Student: The target is Transcriptional Coactivator p15 (PC4) from Marinitoga.

Target sequence: MKEFDKNTREKVRIFIEEYAGKQLLHIRVFYQDLDGEWKPTKKGISLRLELAEKVLRGALDELKAGV

Starting antibody Fv, with VH and VL each numbered sequentially: VH: EVKLVESGGGLVQPGGSLSLSCAASGFTFSKYDMTWVRQPPGKALEWLALIRSKSKGETTEYSASVKGRFTISRDNSQSILYLQMNALRAEDSATYYCTRSFEHFGLSAYWGQGTTLTVSS VL: DIQMTQSPASLSVSVGETVTITCRATKNIIESLAWYQQKQGRSPQLLVYAAELLVDGVPSRFSGSGSGTQFSLRINSLQSEDFGNYYCQHNHNKRITFGGGTKLEIK

In silico complex, binder last:
């Protein structure tokens, strides 16, 4: 799991979650609950691993083109 | 294939004790938070207890209704979750479910089929 | 403790209708709400987490919404397999309580 500060109250987490024999890559905003634990929000995407590699490559290509 | 199989339910007198177990297979048991949830006949689901994964220190949390009477524990080497129940009351009569969380989302992603406890004189 | 109040307690509807079930929390739980389905004689299954995110494999006719203290589960074009009990649950702290349930019956 990779984790990055988005702002003072939110984090972006990148991880793979397995469910029912399928794996998805998640890029999702998390917030801190009453016990100080990080919980998912509706902000983010969930991608099949095959699609995830293509999307991430595309995102890097767009960043390079914009610099 | 993830499987959770509860056992140890039965008929018990009020004030008695019983231990439930949940045999887990198809995943790395120590990696996941586990819970017990019960359901009295015809009634709502009630969360009872949580035990965290090995990496989270296997800390526990209990509902107010069972704290002090019930103890959740785990044996990561055998992949078994336990619920020790003491001072049983009629209102503890229910089907008891073992659940496994998501790794990163928590909650109850997988459920066993349940084992039934009846507390009656 | 945070209490969850579901309504209605029961609902009789026909296949093809649209249904909305609601859940109210006694405290602000932001988006930390899940929905479960329990078919007759079966174990519960998680449908929704983070108020509106569908678990993979759940049909798109299900949708969750809400934040704060008011949440809804909507079922469009109800199918015969959708009848059963529905429960909300918060996980905004370690004491993760369920709502009282909603029984969805065929009319």
């Amino acid at each position: 799991m990779k984790e990055f500060d988005k702002n003072t109250r939110e984090k972006v987490r990148i991880f793979i979650e397995e469910y029912a024999g399928k794996q998805l890559l998640h890029i999702r905003v998390f917030y801190q609950d009453l016990d100080g634990e990080w919980k998912p929000t509706k902000k983010g995407i969930s991608l099949r691993l095959e699609l995830a590699e293509k999307v991430l490559r595309g995102a890097l290509d767009e960043l390079k083109a914009g610099v | 294939e993830v499987k959770l199989v509860e056992s140890g339910g039965g008929l018990v007198q009020p004030g008695g004790s019983l231990s439930l177990s949940c045999a887990a297979s198809g995943f790395t048991f120590s990696k996941y938070d586990m819970t017990w949830v019960r359901q009295p006949p015809g009634k709502a689901l009630e969360w009872l207890a949580l035990i965290r994964s090995k990496s989270k220190g296997e800390t526990t949390e209990y509902s107010a209704s069972v704290k002090g009477r019930f103890t959740i524990s785990r044996d990561n080497s055998q992949s078994i979750l336990y619920l020790q129940m003491n001072a049983l009351r009629a209102e503890d009569s229910a089907t008891y479910y073992c659940t496994r969380s998501f790794e990163h989302f928590g909650l109850s992603a997988y459920w066993g089929q349940g084992t039934t406890l009846t507390v009656s004189s | 403790d945070i209490q969850m109040t579901q309504s209605p307690a029961s609902l009789s509807v026909s296949v093809g209708e649209t249904v909305t079930i609601t859940c109210r929390a006694t405290k602000n739980i932001i988006e930390s709400l899940a929905w479960y389905q329990q078919k007759q004689g079966r174990s519960p299954q998680l449908l929704v987490y983070a108020a509106e995110l569908l678990v993979d494999g759940v049909p798109s006719r299900f949708s969750g919404s809400g934040s704060g203290t008011q949440f809804s589960l909507r079922i469009n074009s109800l199918q015969s397999e959708d009848f059963g009990n529905y429960y909300c649950q918060h996980n905004h702290n370690k004491r993760i309580t369920f709502g009282g349930g909603t029984k969805l019956e065929i009319k």

All structures and binding outcomes discussed here are computed predictions, not measurements.

What happens with N to G at VL position 93, in CDR-L3?

Tutor: VL N93 rests against L34 in a target loop. The substitution is predicted to stabilize the complex, so this variant becomes the parent. The glycine backbone hydrogen-bonds to target D33, while VL H92 loses its backbone bond to target L34. Glycine's flexibility probably lets the two loops fit together differently.

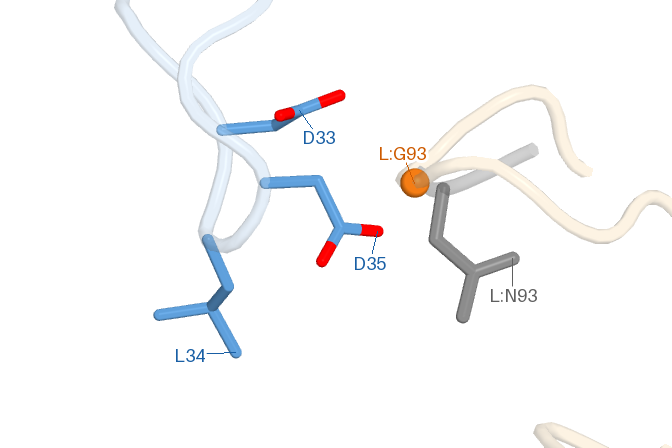
N to G at VL position 93 beside target D33, L34 and D35, with the old side chain gray, the new residue orange and the target blue. Only one of the repeated predictions is pictured each time, with dashes for its possible hydrogen bonds; the description keeps to bonds found in a majority of the models.

Student: What about F to P at VH position 105, together with E to D at VL position 31?

Tutor: VH F105, in CDR-H3, lies against target F15, E17, H26, F30 and P40. VL E31, in CDR-L1, touches target K42 and hydrogen-bonds to its backbone. The calculation disfavors the pair. VL D31 keeps those contacts and adds target T41, but VH P105 meets only target K39, and VH H104 loses its backbone bond to target E17. Leaving that largely hydrophobic patch looks costly, though this variant cannot separate the substitutions.

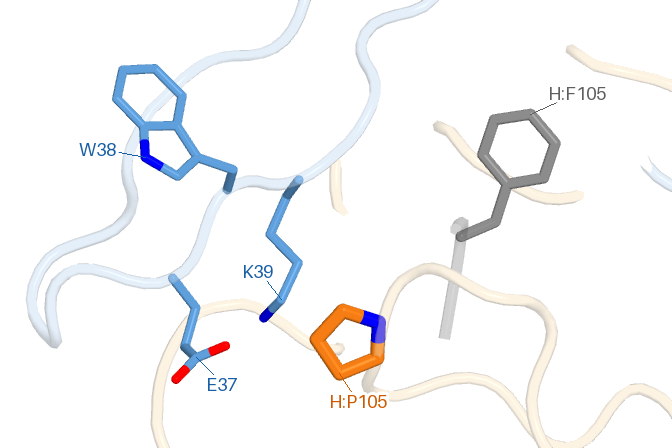
F to P at VH position 105 near target E37, W38 and K39, with the old binder laid onto the new pose.

Student: And I to T at VL position 29?

Tutor: This CDR-L1 isoleucine only grazes target Y31. The variant is predicted to bind worse. Threonine makes no lasting contact, VL S32 loses its hydrogen bond to target Y31, and contacts shift around CDR-H3. The isoleucine may support the shape of its loop, a job less suited to a smaller, polar residue.

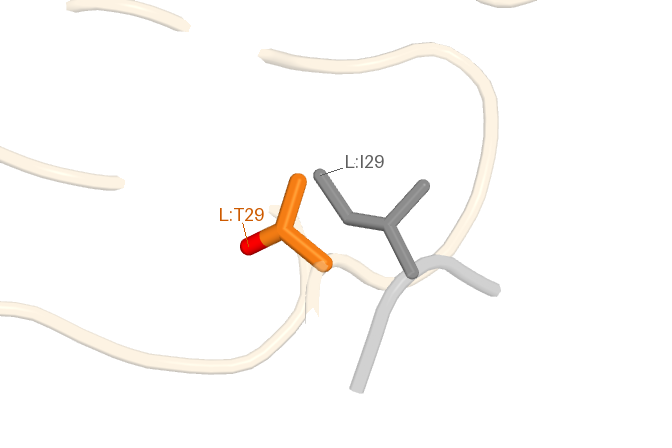
I to T at VL position 29, with no target residue near enough to be drawn.

Student: How does H to K at VH position 104 fare?

Tutor: VH H104 touches target M1 and F15, and bonds to target E17 through both backbone and side chain. Lysine is predicted to destabilize the complex. It retains the packing and backbone bond, but not the side-chain bond, and forms no salt bridge in return. A flexible, charged chain may suit these hydrophobic neighbors less well than a ring.

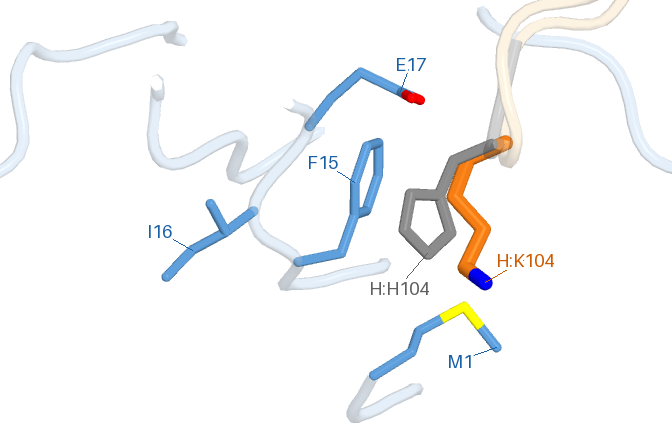
H to K at VH position 104, with target M1, F15, I16 and E17.

Student: What does R to H at VH position 52 do?

Tutor: That CDR-H2 arginine forms a salt bridge with target E37. Predicted binding is about the same, and the parent stays. Histidine only brushes target E37, so the bridge seems to contribute little, perhaps because water competes for both charges.

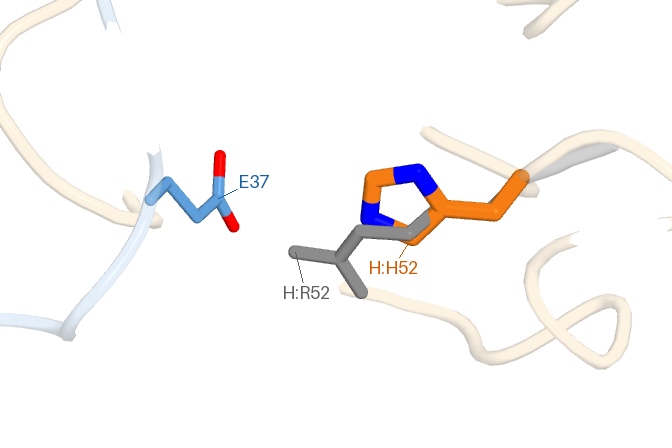
R to H at VH position 52, opposite target E37.

Student: Suppose we combine G to L at VL position 93 with K to I at VL position 94.

Tutor: VL G93 has its backbone bond to target D33, while VL K94 lies against target D35 and bonds to it through the backbone. This variant is predicted to bind far worse. Both bonds disappear, and the new residues merely skim target D35. Bulky hydrophobic groups seem poorly matched to this acidic stretch, though either substitution could be responsible.

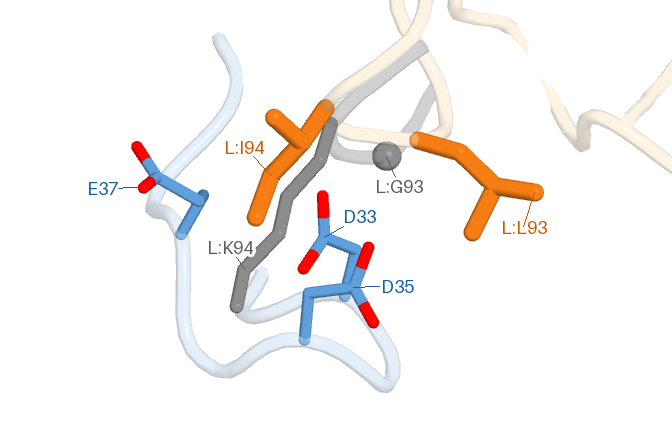
G to L at VL position 93 and K to I at VL position 94, with target D33, D35 and E37.

Student: What about E to D at VL position 31 alone?

Tutor: The parent's glutamate touches target K42 and bonds to its backbone. Aspartate is favored by the calculation and is carried forward. It preserves those contacts, adds a salt bridge to target K42 and touches target T41. The backbone of framework residue VL G66 also bonds to target K42, although VH F105 loses target F30 and VL L53 loses target K42. The shorter side chain probably places its charge better. This points to the proline as the liability in the earlier pair.

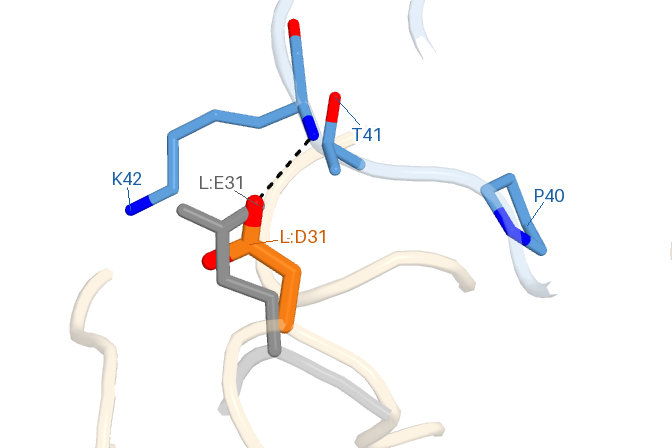
E to D at VL position 31, with target P40, T41 and K42.

Student: How about A to G at VL position 50, with G to L at VL position 93?

Tutor: VL A50, in CDR-L2, lightly touches target P40, T41 and K42, and VL G93 bonds to target D33. Together the substitutions are predicted to destabilize the complex greatly. VL G50 only grazes target K42. VL L93 rests on target D33 and L34 without the backbone bond, and VL I29 and S32 lose their bonds to target Y31. Leucine at VL 93 is common to two heavily disfavored variants, which makes it a suspect, but neither isolates it.

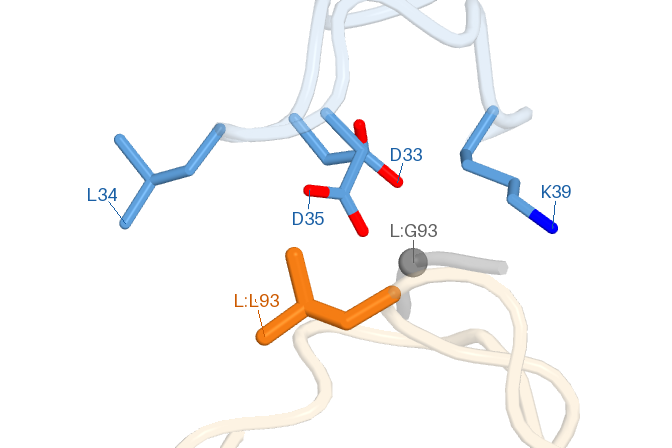
G to L at VL position 93, with target D33, L34, D35 and K39.

Student: What happens with E to N at VH position 103?

Tutor: VH E103 bonds through its backbone to target E17, which puts two negative charges close together. The variant is predicted to bind worse. Asparagine keeps the bond and removes the apparent repulsion, so the contacts do not explain this result.

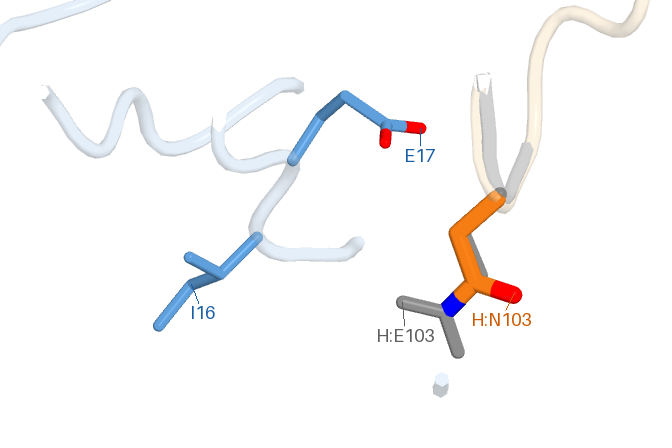
E to N at VH position 103, beside target I16 and E17.

Student: And I to K at VL position 29, plus G to D at VL position 93?

Tutor: In this parent, VL I29 makes a backbone bond to target Y31, and VL G93 makes one to target D33. The calculation strongly disfavors the combination. VL K29 has no persistent contact, VL I30 and S32 let go of target Y31, and VL D31 loses its bond to the target K42 backbone. Meanwhile, VL D93 brings negative charge near target D33 and D35. A disturbed CDR-L1 and charge repulsion could both contribute.

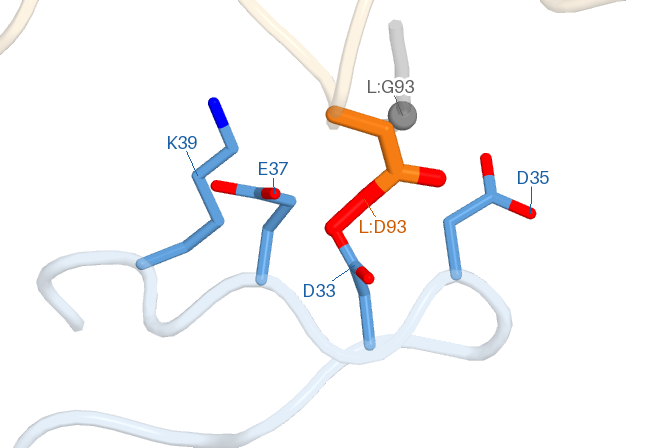
G to D at VL position 93, with target D33, D35, E37 and K39.

Student: What about H to M at VH position 104, with Y to K at VH position 110?

Tutor: VH H104 contacts target M1 and F15 and has its backbone bond to target E17. VH Y110 lies against target Y19 and hydrogen-bonds to the backbone of target A20. Predicted binding is far worse. The variant cannot be placed reliably on the target, so its contacts are unknown. Removing both rings may weaken the hold of CDR-H3, but the blame cannot be divided.

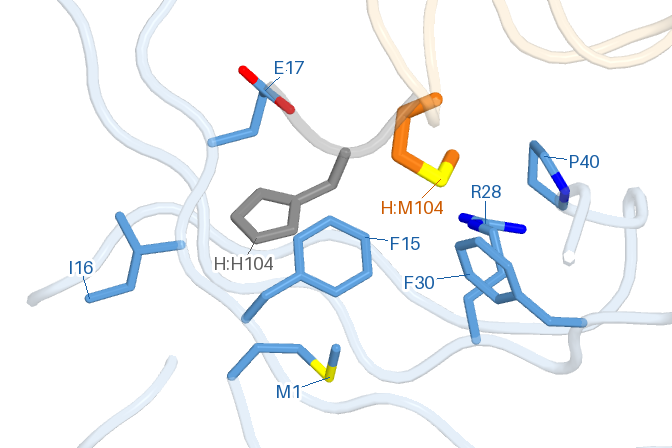
H to M at VH position 104, laid onto the earlier design's pose, with target M1, F15, I16, E17, R28, F30 and P40.

Student: How does H to Y at VH position 104 do alongside F to L at VH position 105?

Tutor: The histidine again contacts target M1, F15 and E17, while VH F105 covers target F15, E17, H26 and P40. The pair is predicted to stabilize the complex, giving a new parent. VH Y104 keeps the histidine's contacts. VH L105 touches target F15 and P40 and adds a backbone bond to target E17. VL A50 also settles against target T41, and VL L53 regains target K42. A ring followed by a smaller hydrophobic residue may let the loop sit better along the target strand, though neither substitution earns the credit alone.

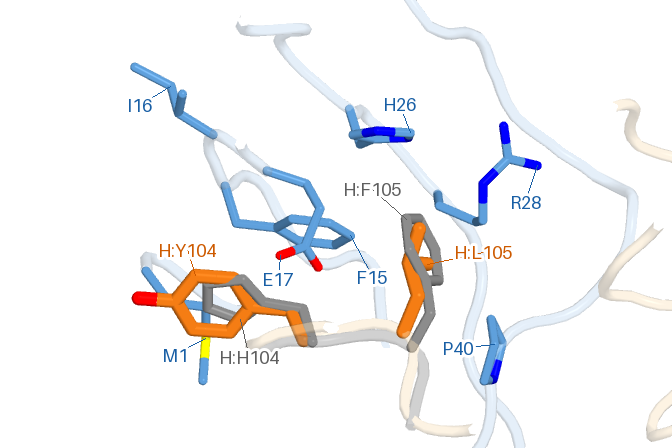
H to Y at VH position 104 and F to L at VH position 105, with target M1, F15, I16, E17, H26, R28 and P40.

Student: What about E to K at VH position 103?

Tutor: The glutamate still bonds through its backbone to target E17, close to its like charge. The calculation finds little difference, so the parent is kept. Lysine preserves the bond but gains no salt bridge. Given the asparagine result too, charge does not appear to decide this position.

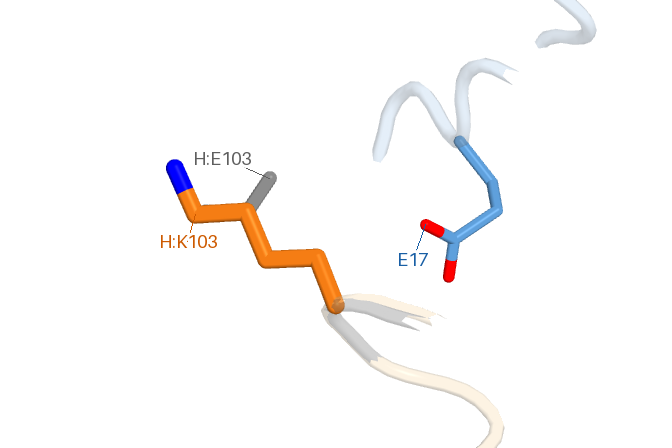
E to K at VH position 103, beside target E17.

Student: And A to V at VH position 109, with A to W at VL position 50?

Tutor: VH A109 sits against target Y19, and VL A50 against target T41. This variant is predicted to bind far worse. No trustworthy arrangement of the complex emerges. Both alanines may occupy tight spaces that larger residues would crowd, but that is a guess, and one substitution might account for it all.

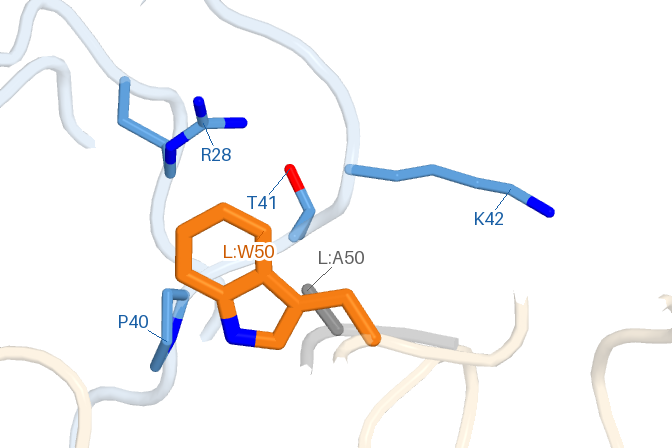
A to W at VL position 50, with target R28, P40, T41 and K42.

Student: What does L to F at VH position 107 do?

Tutor: This CDR-H3 leucine has no regular contact with the target. Predicted stability is essentially unchanged, and the substitution is not kept. Phenylalanine also stays clear of the target. VH L105 gains packing against target E17 and H26, while VL A50 and L53 lose target T41 and K42, respectively, so the shifts may cancel.

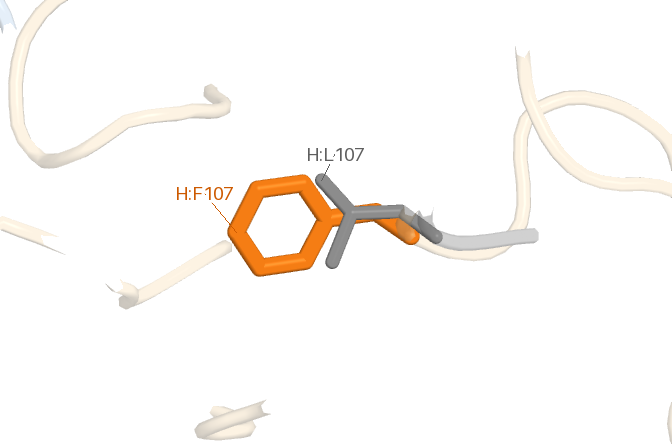
L to F at VH position 107, with no target residue within drawing range.

Student: And I to W at VL position 96?

Tutor: VL I96, in CDR-L3, makes no sustained target contact. The calculation neither favors nor disfavors tryptophan, so the parent stands. The larger ring does not engage the target either, which probably explains the indifference.

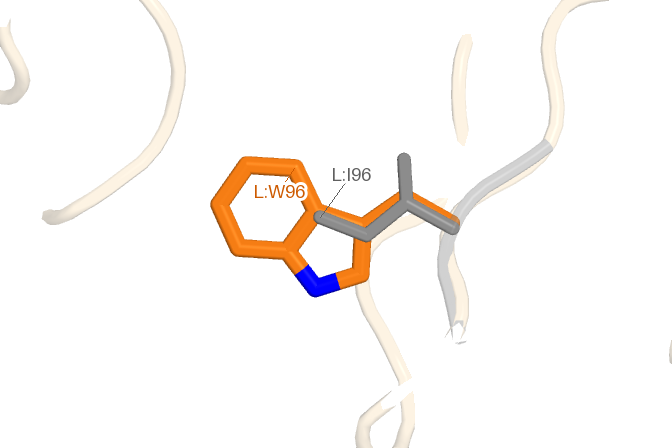
I to W at VL position 96, with no target residue close enough to show.

Student: Which design comes out best overall?

Tutor: The one carrying N to G at VL 93, E to D at VL 31, H to Y at VH 104 and F to L at VH 105. It is predicted to bind far better than the starting design, with a confidently modelled interface.

Its sequence is: VH: EVKLVESGGGLVQPGGSLSLSCAASGFTFSKYDMTWVRQPPGKALEWLALIRSKSKGETTEYSASVKGRFTISRDNSQSILYLQMNALRAEDSATYYCTRSFEYLGLSAYWGQGTTLTVSS VL: DIQMTQSPASLSVSVGETVTITCRATKNIIDSLAWYQQKQGRSPQLLVYAAELLVDGVPSRFSGSGSGTQFSLRINSLQSEDFGNYYCQHNHGKRITFGGGTKLEIK

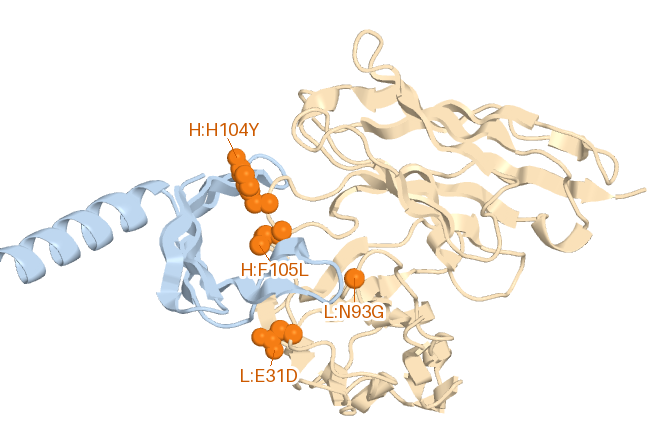
The whole final complex, with the target pale blue, the binder pale orange and the side chains that differ from the start as orange spheres.

Student: So what does this target want from a binder?

Tutor: Along the target strand from F15 to Y19, the predictions favor backbone bonds to target E17 from VH 103 to 105, with tyrosine at VH 104 and leucine at VH 105 as a pair covering target M1, F15 and P40. VH F102, A109 and Y110 and VL V55 supply aromatic and small hydrophobic surfaces around target Y19.

At target K42, they favor a short acidic residue at VL 31. VL E52 adds another salt bridge there, and VL D56 pairs with target K22, though neither is varied. Isoleucine is preferred at VL 29, apparently keeping CDR-L1 set against target Y31. Facing target D33 to D35, glycine is favored at VL 93, next to the backbone bond from VL K94.

The predictions argue against threonine at VL 29, asparagine at VH 103 and lysine at VH 104. On the less certain evidence of paired substitutions, they also discourage proline at VH 105, bulky or acidic residues at VL 93, replacing VH Y110, and enlarging VH A109 or VL A50. The substitutions tried at VH 52, VH 107 and VL 96 make little predicted difference.